# A minibinder against a glyoxalase-like protein

The target is a glyoxalase-like domain-containing protein from Propionibacteriales. Its site combines β-strands, short helices and loops, with aromatic side chains set among polar ones.

Target sequence: MSDVPAATPRGPYDWQLQVDARDAHTLADFWIQALGYELEDNTAFIEGLLQHGAAPEELTFRRPDGILSWKGFEAIRGAGRRILFHTVPEEKTVKNRWHVDINVGEARMHAEAERLVALGATQVREIAEPGGHWIAMLDPEGNEFDIQ

Starting 65-residue minibinder: MSKQEAMVAAFDIAIEKGYRISESELRRELRKKGFNDREIKAAVDFLKDLKKHGIIPANNFDFDQ

The two are predicted to dock like this:
Amino acid sequence: MSDVPAATPRGPYDWQLQVDARDAHTLADFWIQALGYELEDNTAFIEGLLQHGAAPEELTFRRPDGILSWKGFEAIRGAGRRILFHTVPEEKTVKNRWHVDINVGEARMHAEAERLVALGATQVREIAEPGGHWIAMLDPEGNEFDIQ
Amino acid sequence: MSKQEAMVAAFDIAIEKGYRISESELRRELRKKGFNDREIKAAVDFLKDLKKHGIIPANNFDFDQ
Repeated sequence: MSDVPAATPRGPYDWQLQVDARDAHTLADFWIQALGYELEDNTAFIEGLLQHGAAPEELTFRRPDGILSWKGFEAIRGAGRRILFHTVPEEKTVKNRWHVDINVGEARMHAEAERLVALGATQVREIAEPGGHWIAMLDPEGNEFDIQ
Repeated sequence: MSKQEAMVAAFDIAIEKGYRISESELRRELRKKGFNDREIKAAVDFLKDLKKHGIIPANNFDFDQ
């Protein structure tokens, strides 16, 4: 009996999205509101490291609500996903090759686009054709995303 | 110098290298900056904690070498 095992299955692997930002803290706050996600609270972890002298206080950032984060990093979570924002010195200069689509449903598209513009997004255009209806958007740092 | 300064220096080096640096290279860079073995251990341990807890990319620090 041929029992040449298939190569040991590799995966399915989990993954997360990482977004470079000019200001990770501010951009994460936008995406919390856009997606209905929650901030990852690392306060207990960071305080534990500080208490034992295992981390430098100058690399921490206390948010207005009292949560501690690492300077230049924020993570948000929702719907089984994690998005990590990392502050970088470079500006965005070219179109992203990857972007997210937010599935809100046709009945909510216009209200959501207006809400996100009030939070700092930009509406670029609306596309309505046979087979497709979406609103092309930019986040506050110019990252492309669609509402559909 | 201090453990805290070594931790900050290590964090800055990691950012500068795009988190693509081995443990041995990081230790050498810190030694070039004048940190002693105790300070370097604290700094390496700090980055290992960040990596273990998903704060910095897991695949960019190769602390097994």

At the start, binder helix 1 lay along target residues A54 to L59 and reached F73. Helix 3 met target F45, P56 and W70, while the binder's loops faced F73, R82 and H86. All mutations below are in the binder. Every structure and every shift in binding was computed, and none was checked by experiment.

## The helices and their adjoining loops

D49E, in helix 3, was predicted to improve binding. Both acids only grazed target F45 and L49, but binder L50 now packed against F45. Glutamate suits a helix better than aspartate, so it may have helped by steadying this segment. The mutation was kept.

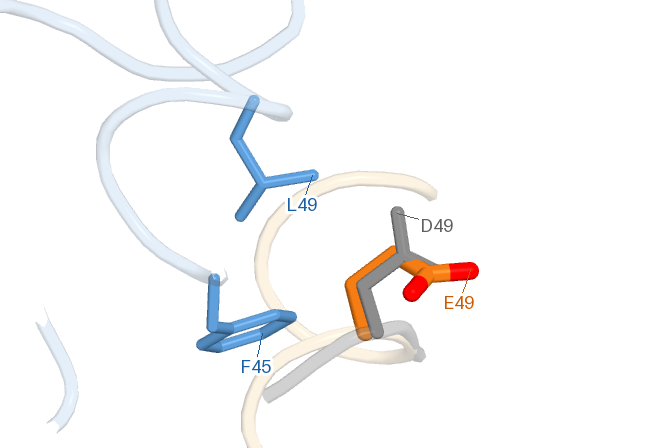
D49E near target F45 and L49, with the old side chain gray, the new one orange and target residues blue. These views use one predicted model apiece and draw its polar contacts as dashes; the text counts only contacts that most of the models share.

M7R+G18S outperformed the best design so far in silico, and both were carried forward. In helix 1, M7 had rested on target A54, A55 and P56. Arginine still packed on A54 and P56 and added hydrogen bonds to the backbone of G53 and A54, a natural use of a long donor beside an exposed loop. S18 bonded to target E90, where glycine had made no steady contact. Binder Q4 and Y19 also gained bonds to the target backbone, at A55 and T87 respectively.

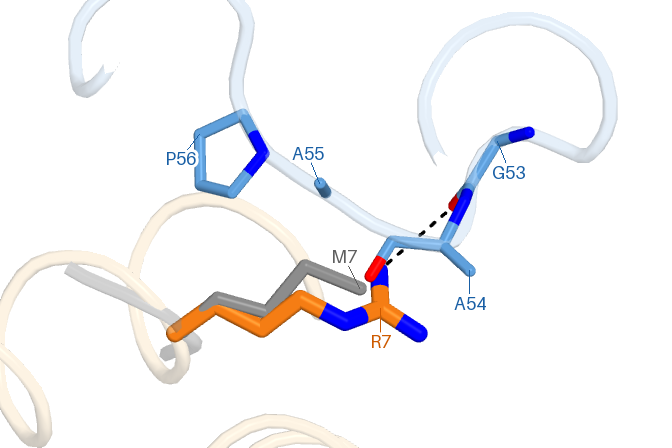
M7R beside target G53, A54, A55 and P56.

With I56M, in the loop after helix 3, predicted binding was stronger, and methionine stayed. Both side chains packed on target F73, but binder I15 now reached T87, and Y19 reached T87 and V88. The flexible, unbranched methionine may have let its neighbours settle closer.

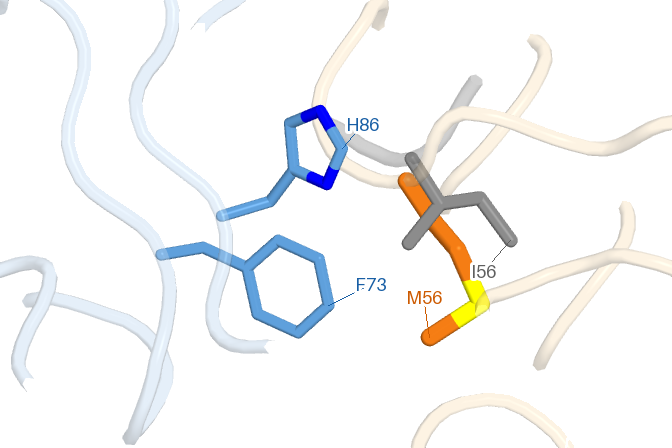
I56M with target F73 and H86.

L50K was a far poorer predicted binder. The helix 3 leucine had lain against target F45 and W70, and with lysine no reliable pose emerged. Burying a charge against those rings was probably too costly.

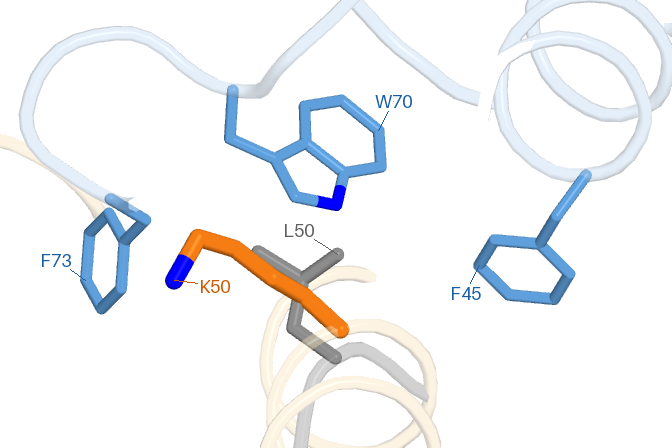
L50K with target F45, W70 and F73.

The reversion S18G underperformed in silico. The loop lost its hydrogen bond to target E90, and binder I15 left F73. This suggested that serine contributed in its own right, by bonding or by restraining the loop.

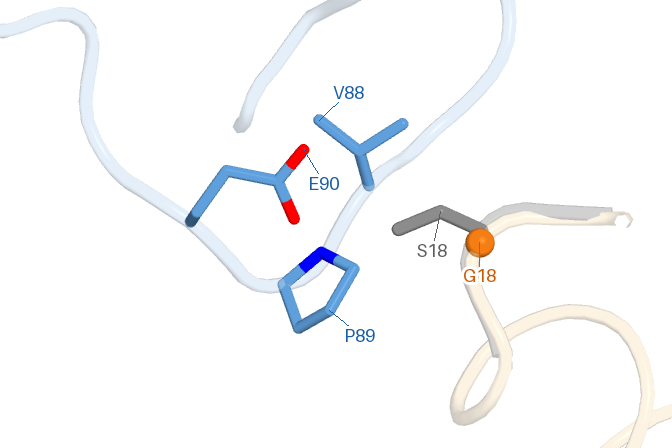
S18G near target V88, P89 and E90.

## Around target W70 and F73

F11Y+A58R gave a better predicted binder and became the best design so far. In helix 1, tyrosine preserved phenylalanine's packing on target L59 and F73 and added a hydrogen bond to the K71 backbone. Loop position 58 had no steady contact before or after. The new hydroxyl was the more visible explanation, though neither mutation was tried alone.

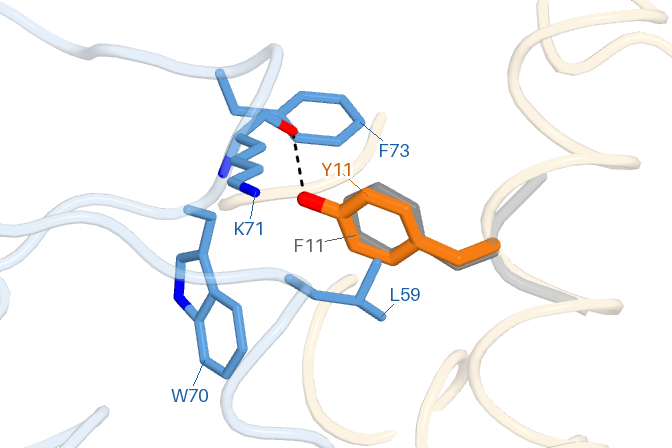
F11Y among target L59, W70, K71 and F73.

F46Y+P57N was predicted to impair binding severely. In helix 3, Y46 touched the same target residues as phenylalanine had: A55, P56, L59 and W70. In the following loop, N57 traded proline's packing on target F73 and H86 for packing and a hydrogen bond with Q18. Binder I55 gained a backbone bond to H86, but I15 lost T87 and Y19 lost T87 and V88. A hydroxyl in a nonpolar pocket, a loosened loop, or both could have been responsible.

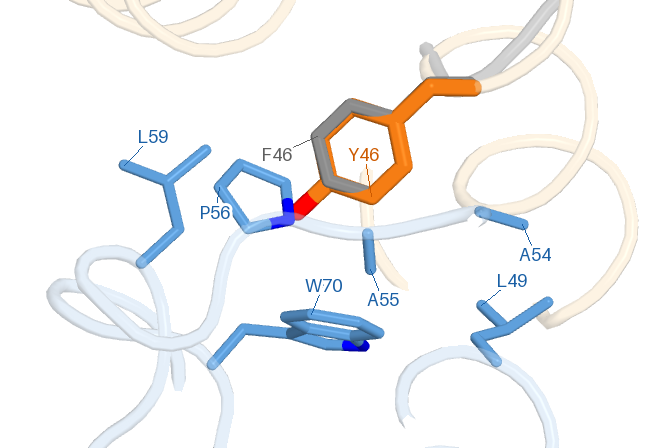
F46Y among target L49, A54, A55, P56, L59 and W70.

Predicted binding was also much weaker with G54Q+M56Y, both in that loop. Q54 retained glycine's backbone bond to target R82, packed on F73 and bonded to H86. Y56, however, made no steady contact where methionine had met F73. Binder I15 lost F73, and both I15 and Y19 lost T87. The added bulk may have disturbed the packing around F73.

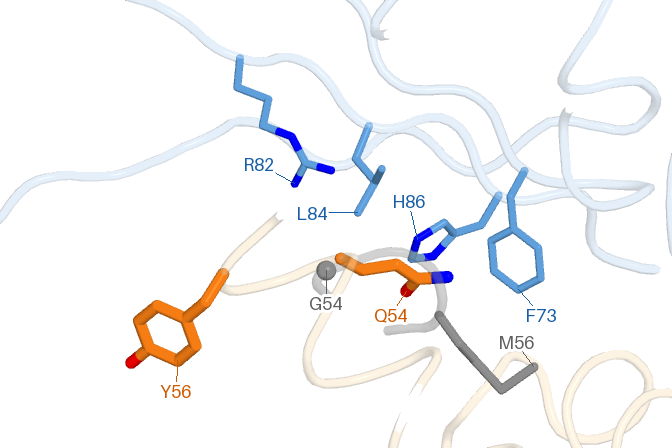
G54Q+M56Y with target F73, R82, L84 and H86.

F46R underperformed badly in silico. Phenylalanine had filled the space between target A55, P56, L59 and W70, whereas the arginine variant could not be placed with confidence. A charged group was presumably a poor fit for so nonpolar a pocket.

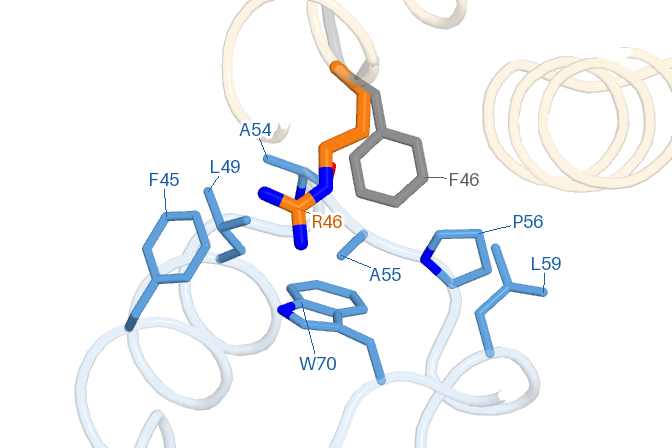
F46R laid onto the earlier design's pose, with target F45, A55, P56, L59 and W70.

F46Y+E49Q made a much poorer predicted binder. Tyrosine again kept phenylalanine's partners, while Q49 only brushed target F45, on which E49 had by now come to pack. Binder Y19 lost V88 and P57 lost F73. Two large setbacks sharing F46Y cast suspicion on its hydroxyl, but each included a second mutation.

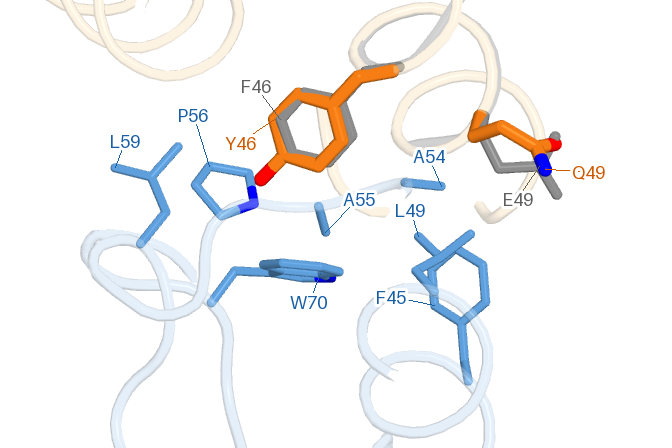
F46Y+E49Q with target F45, L49, P56, L59 and W70.

## Helix 1 and the target's loops

Y11W+E16D was predicted to impair binding. Tryptophan held on to target L59 and F73 and reached W70, but the bond to the K71 backbone disappeared, as did binder I15's contact with F73. Either acid at position 16 only skimmed target P89. The lost bond, the larger ring or aspartate's lower helix propensity might each have mattered.

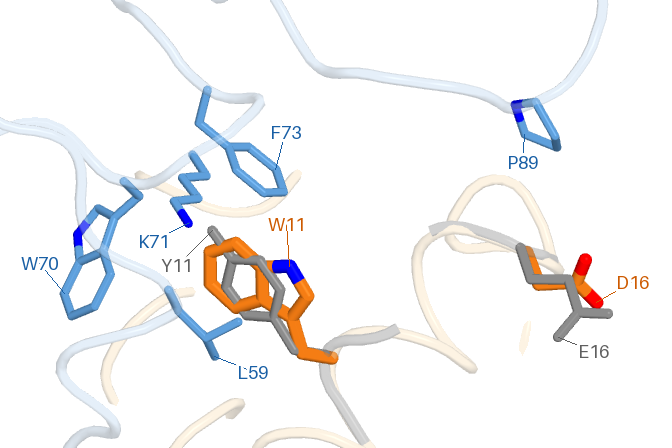
Y11W+E16D with target L59, W70, K71, F73 and P89.

With R7H, predicted binding was far weaker. Histidine kept the bond to the target A54 backbone and the packing on P56, but gave up the G53 bond and the packing on A54. Binder Q4 also lost its bond to A55. The short ring apparently could not span this loop as arginine did.

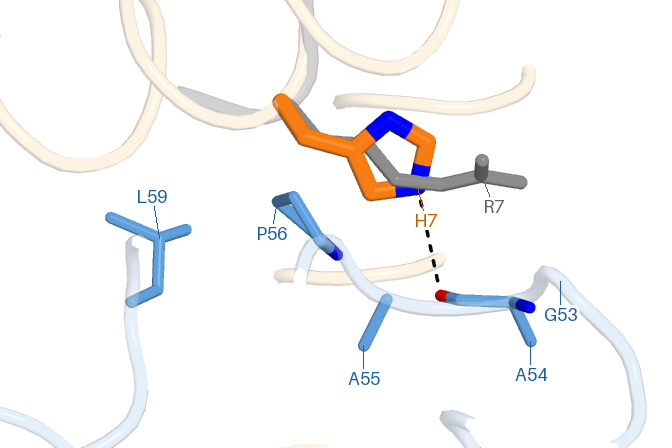
R7H beside target G53, A54, A55, P56 and L59.

Q4N left predicted binding essentially unchanged, and glutamine was retained. The shorter amide still packed on target P56 but no longer bonded to the A55 backbone, and binder P57 lost F73. That peripheral bond therefore seemed to count for little.

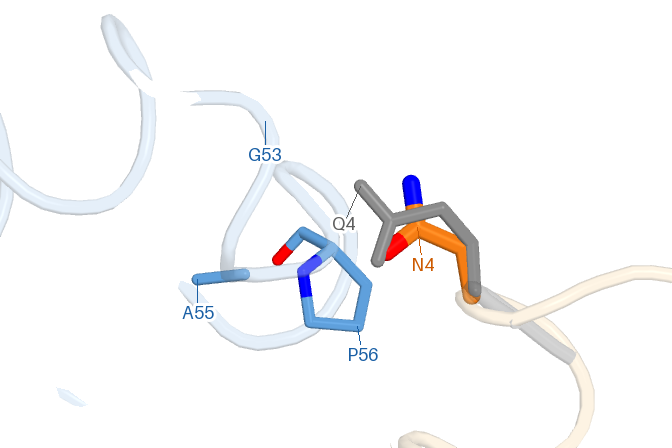
Q4N near target G53, A55 and P56.

## The strand face and its surroundings

G54L was predicted to impair binding greatly. Leucine preserved the backbone bond to target R82 and added packing on F73 and L84, but the pose shifted. Binder I55 gained a backbone bond to target Q16, while I15 lost F73 and T87, and L50 lost F45. Glycine may have been needed for its small size or its backbone freedom at the end of helix 3, which would also fit the G54Q+M56Y result.

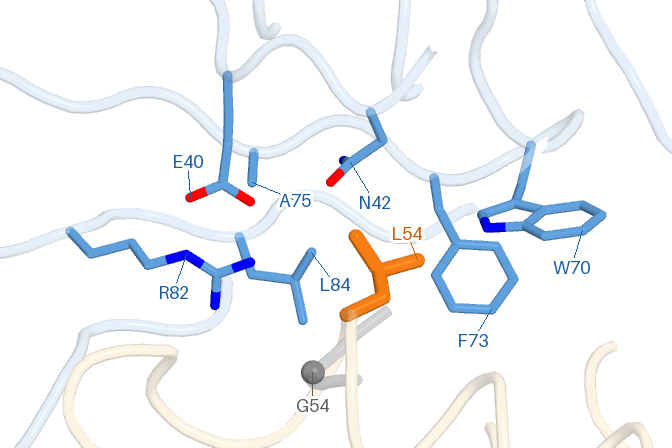
G54L with target W70, F73, R82 and L84.

Y11P+L50M underperformed by a wide margin in silico. Proline scarcely reached target L59 and lost tyrosine's hold on F73 and K71, and it probably distorted helix 1. M50 kept W70 but not F45. Binder I15 moved from F73 and T87 to H86, H53 picked up target N42, and S18 lost its bond to E90. The two mutations' shares in this rearrangement could not be separated.

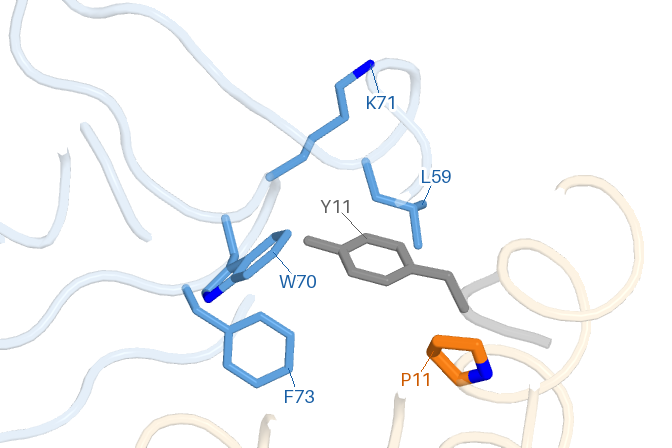
Y11P with target L59, W70, K71 and F73.

Y19H+E49D was a far poorer predicted binder. The loop tyrosine had packed across target F73, H86, T87 and V88 and bonded to the T87 backbone, whereas histidine made only glancing contact with H86. Binder I15 also lost T87. D49 still packed on target F45, which pointed toward position 19 as the main cause, although aspartate had already compared unfavorably with glutamate.

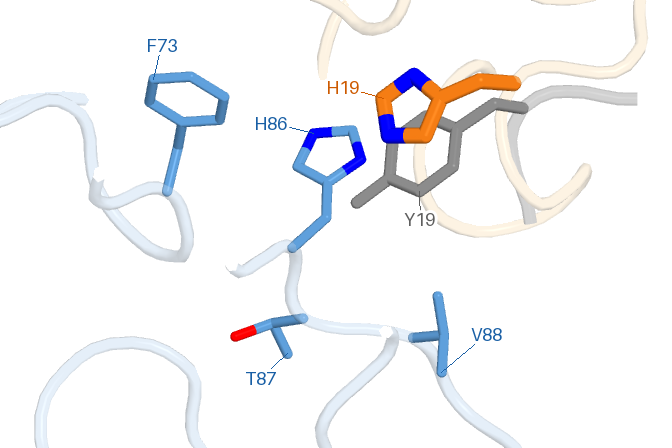
Y19H with target F73, H86, T87 and V88.

## The complete interface

The best design overall carried M7R+F11Y+G18S+D49E+I56M+A58R. It far outperformed the starting design in silico, and its interface was modelled with confidence.

Final sequence: MSKQEARVAAYDIAIEKSYRISESELRRELRKKGFNDREIKAAVDFLKELKKHGIMPRNNFDFDQ

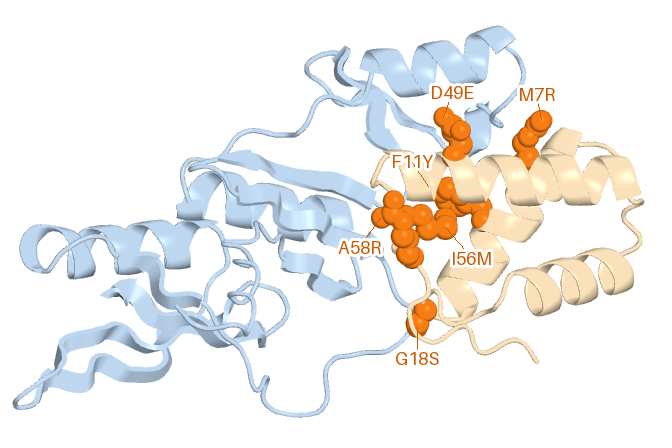
The final complex, with the target pale blue, the binder pale orange and side chains that differ from the start as orange spheres.

The predictions favor a nonpolar core over target F45, P56, L59, W70 and F73. On the binder, that means phenylalanine at 46, leucine at 50 and a flexible methionine at 56, supported by V8, I15, I55 and P57. Around the core, they favor side chains that both pack and bond to the target backbone: arginine at 7 for G53 and A54, tyrosine at 11 for K71, and tyrosine at 19 for T87, though the evidence for both tyrosines came from paired mutations. Serine at 18 for target E90, glutamate at 49 and glycine at 54 are also preferred, while position 4 accepts either amide.

The predictions argue against charge at binder positions 46 and 50, histidine at 7 and bulk at 54. Less certainly, they disfavor tyrosine at 46 or 56, tryptophan or proline at 11, histidine at 19 and asparagine at 57. New contacts at one position did not bring stronger predicted binding when the packing around target F73 and T87 came loose.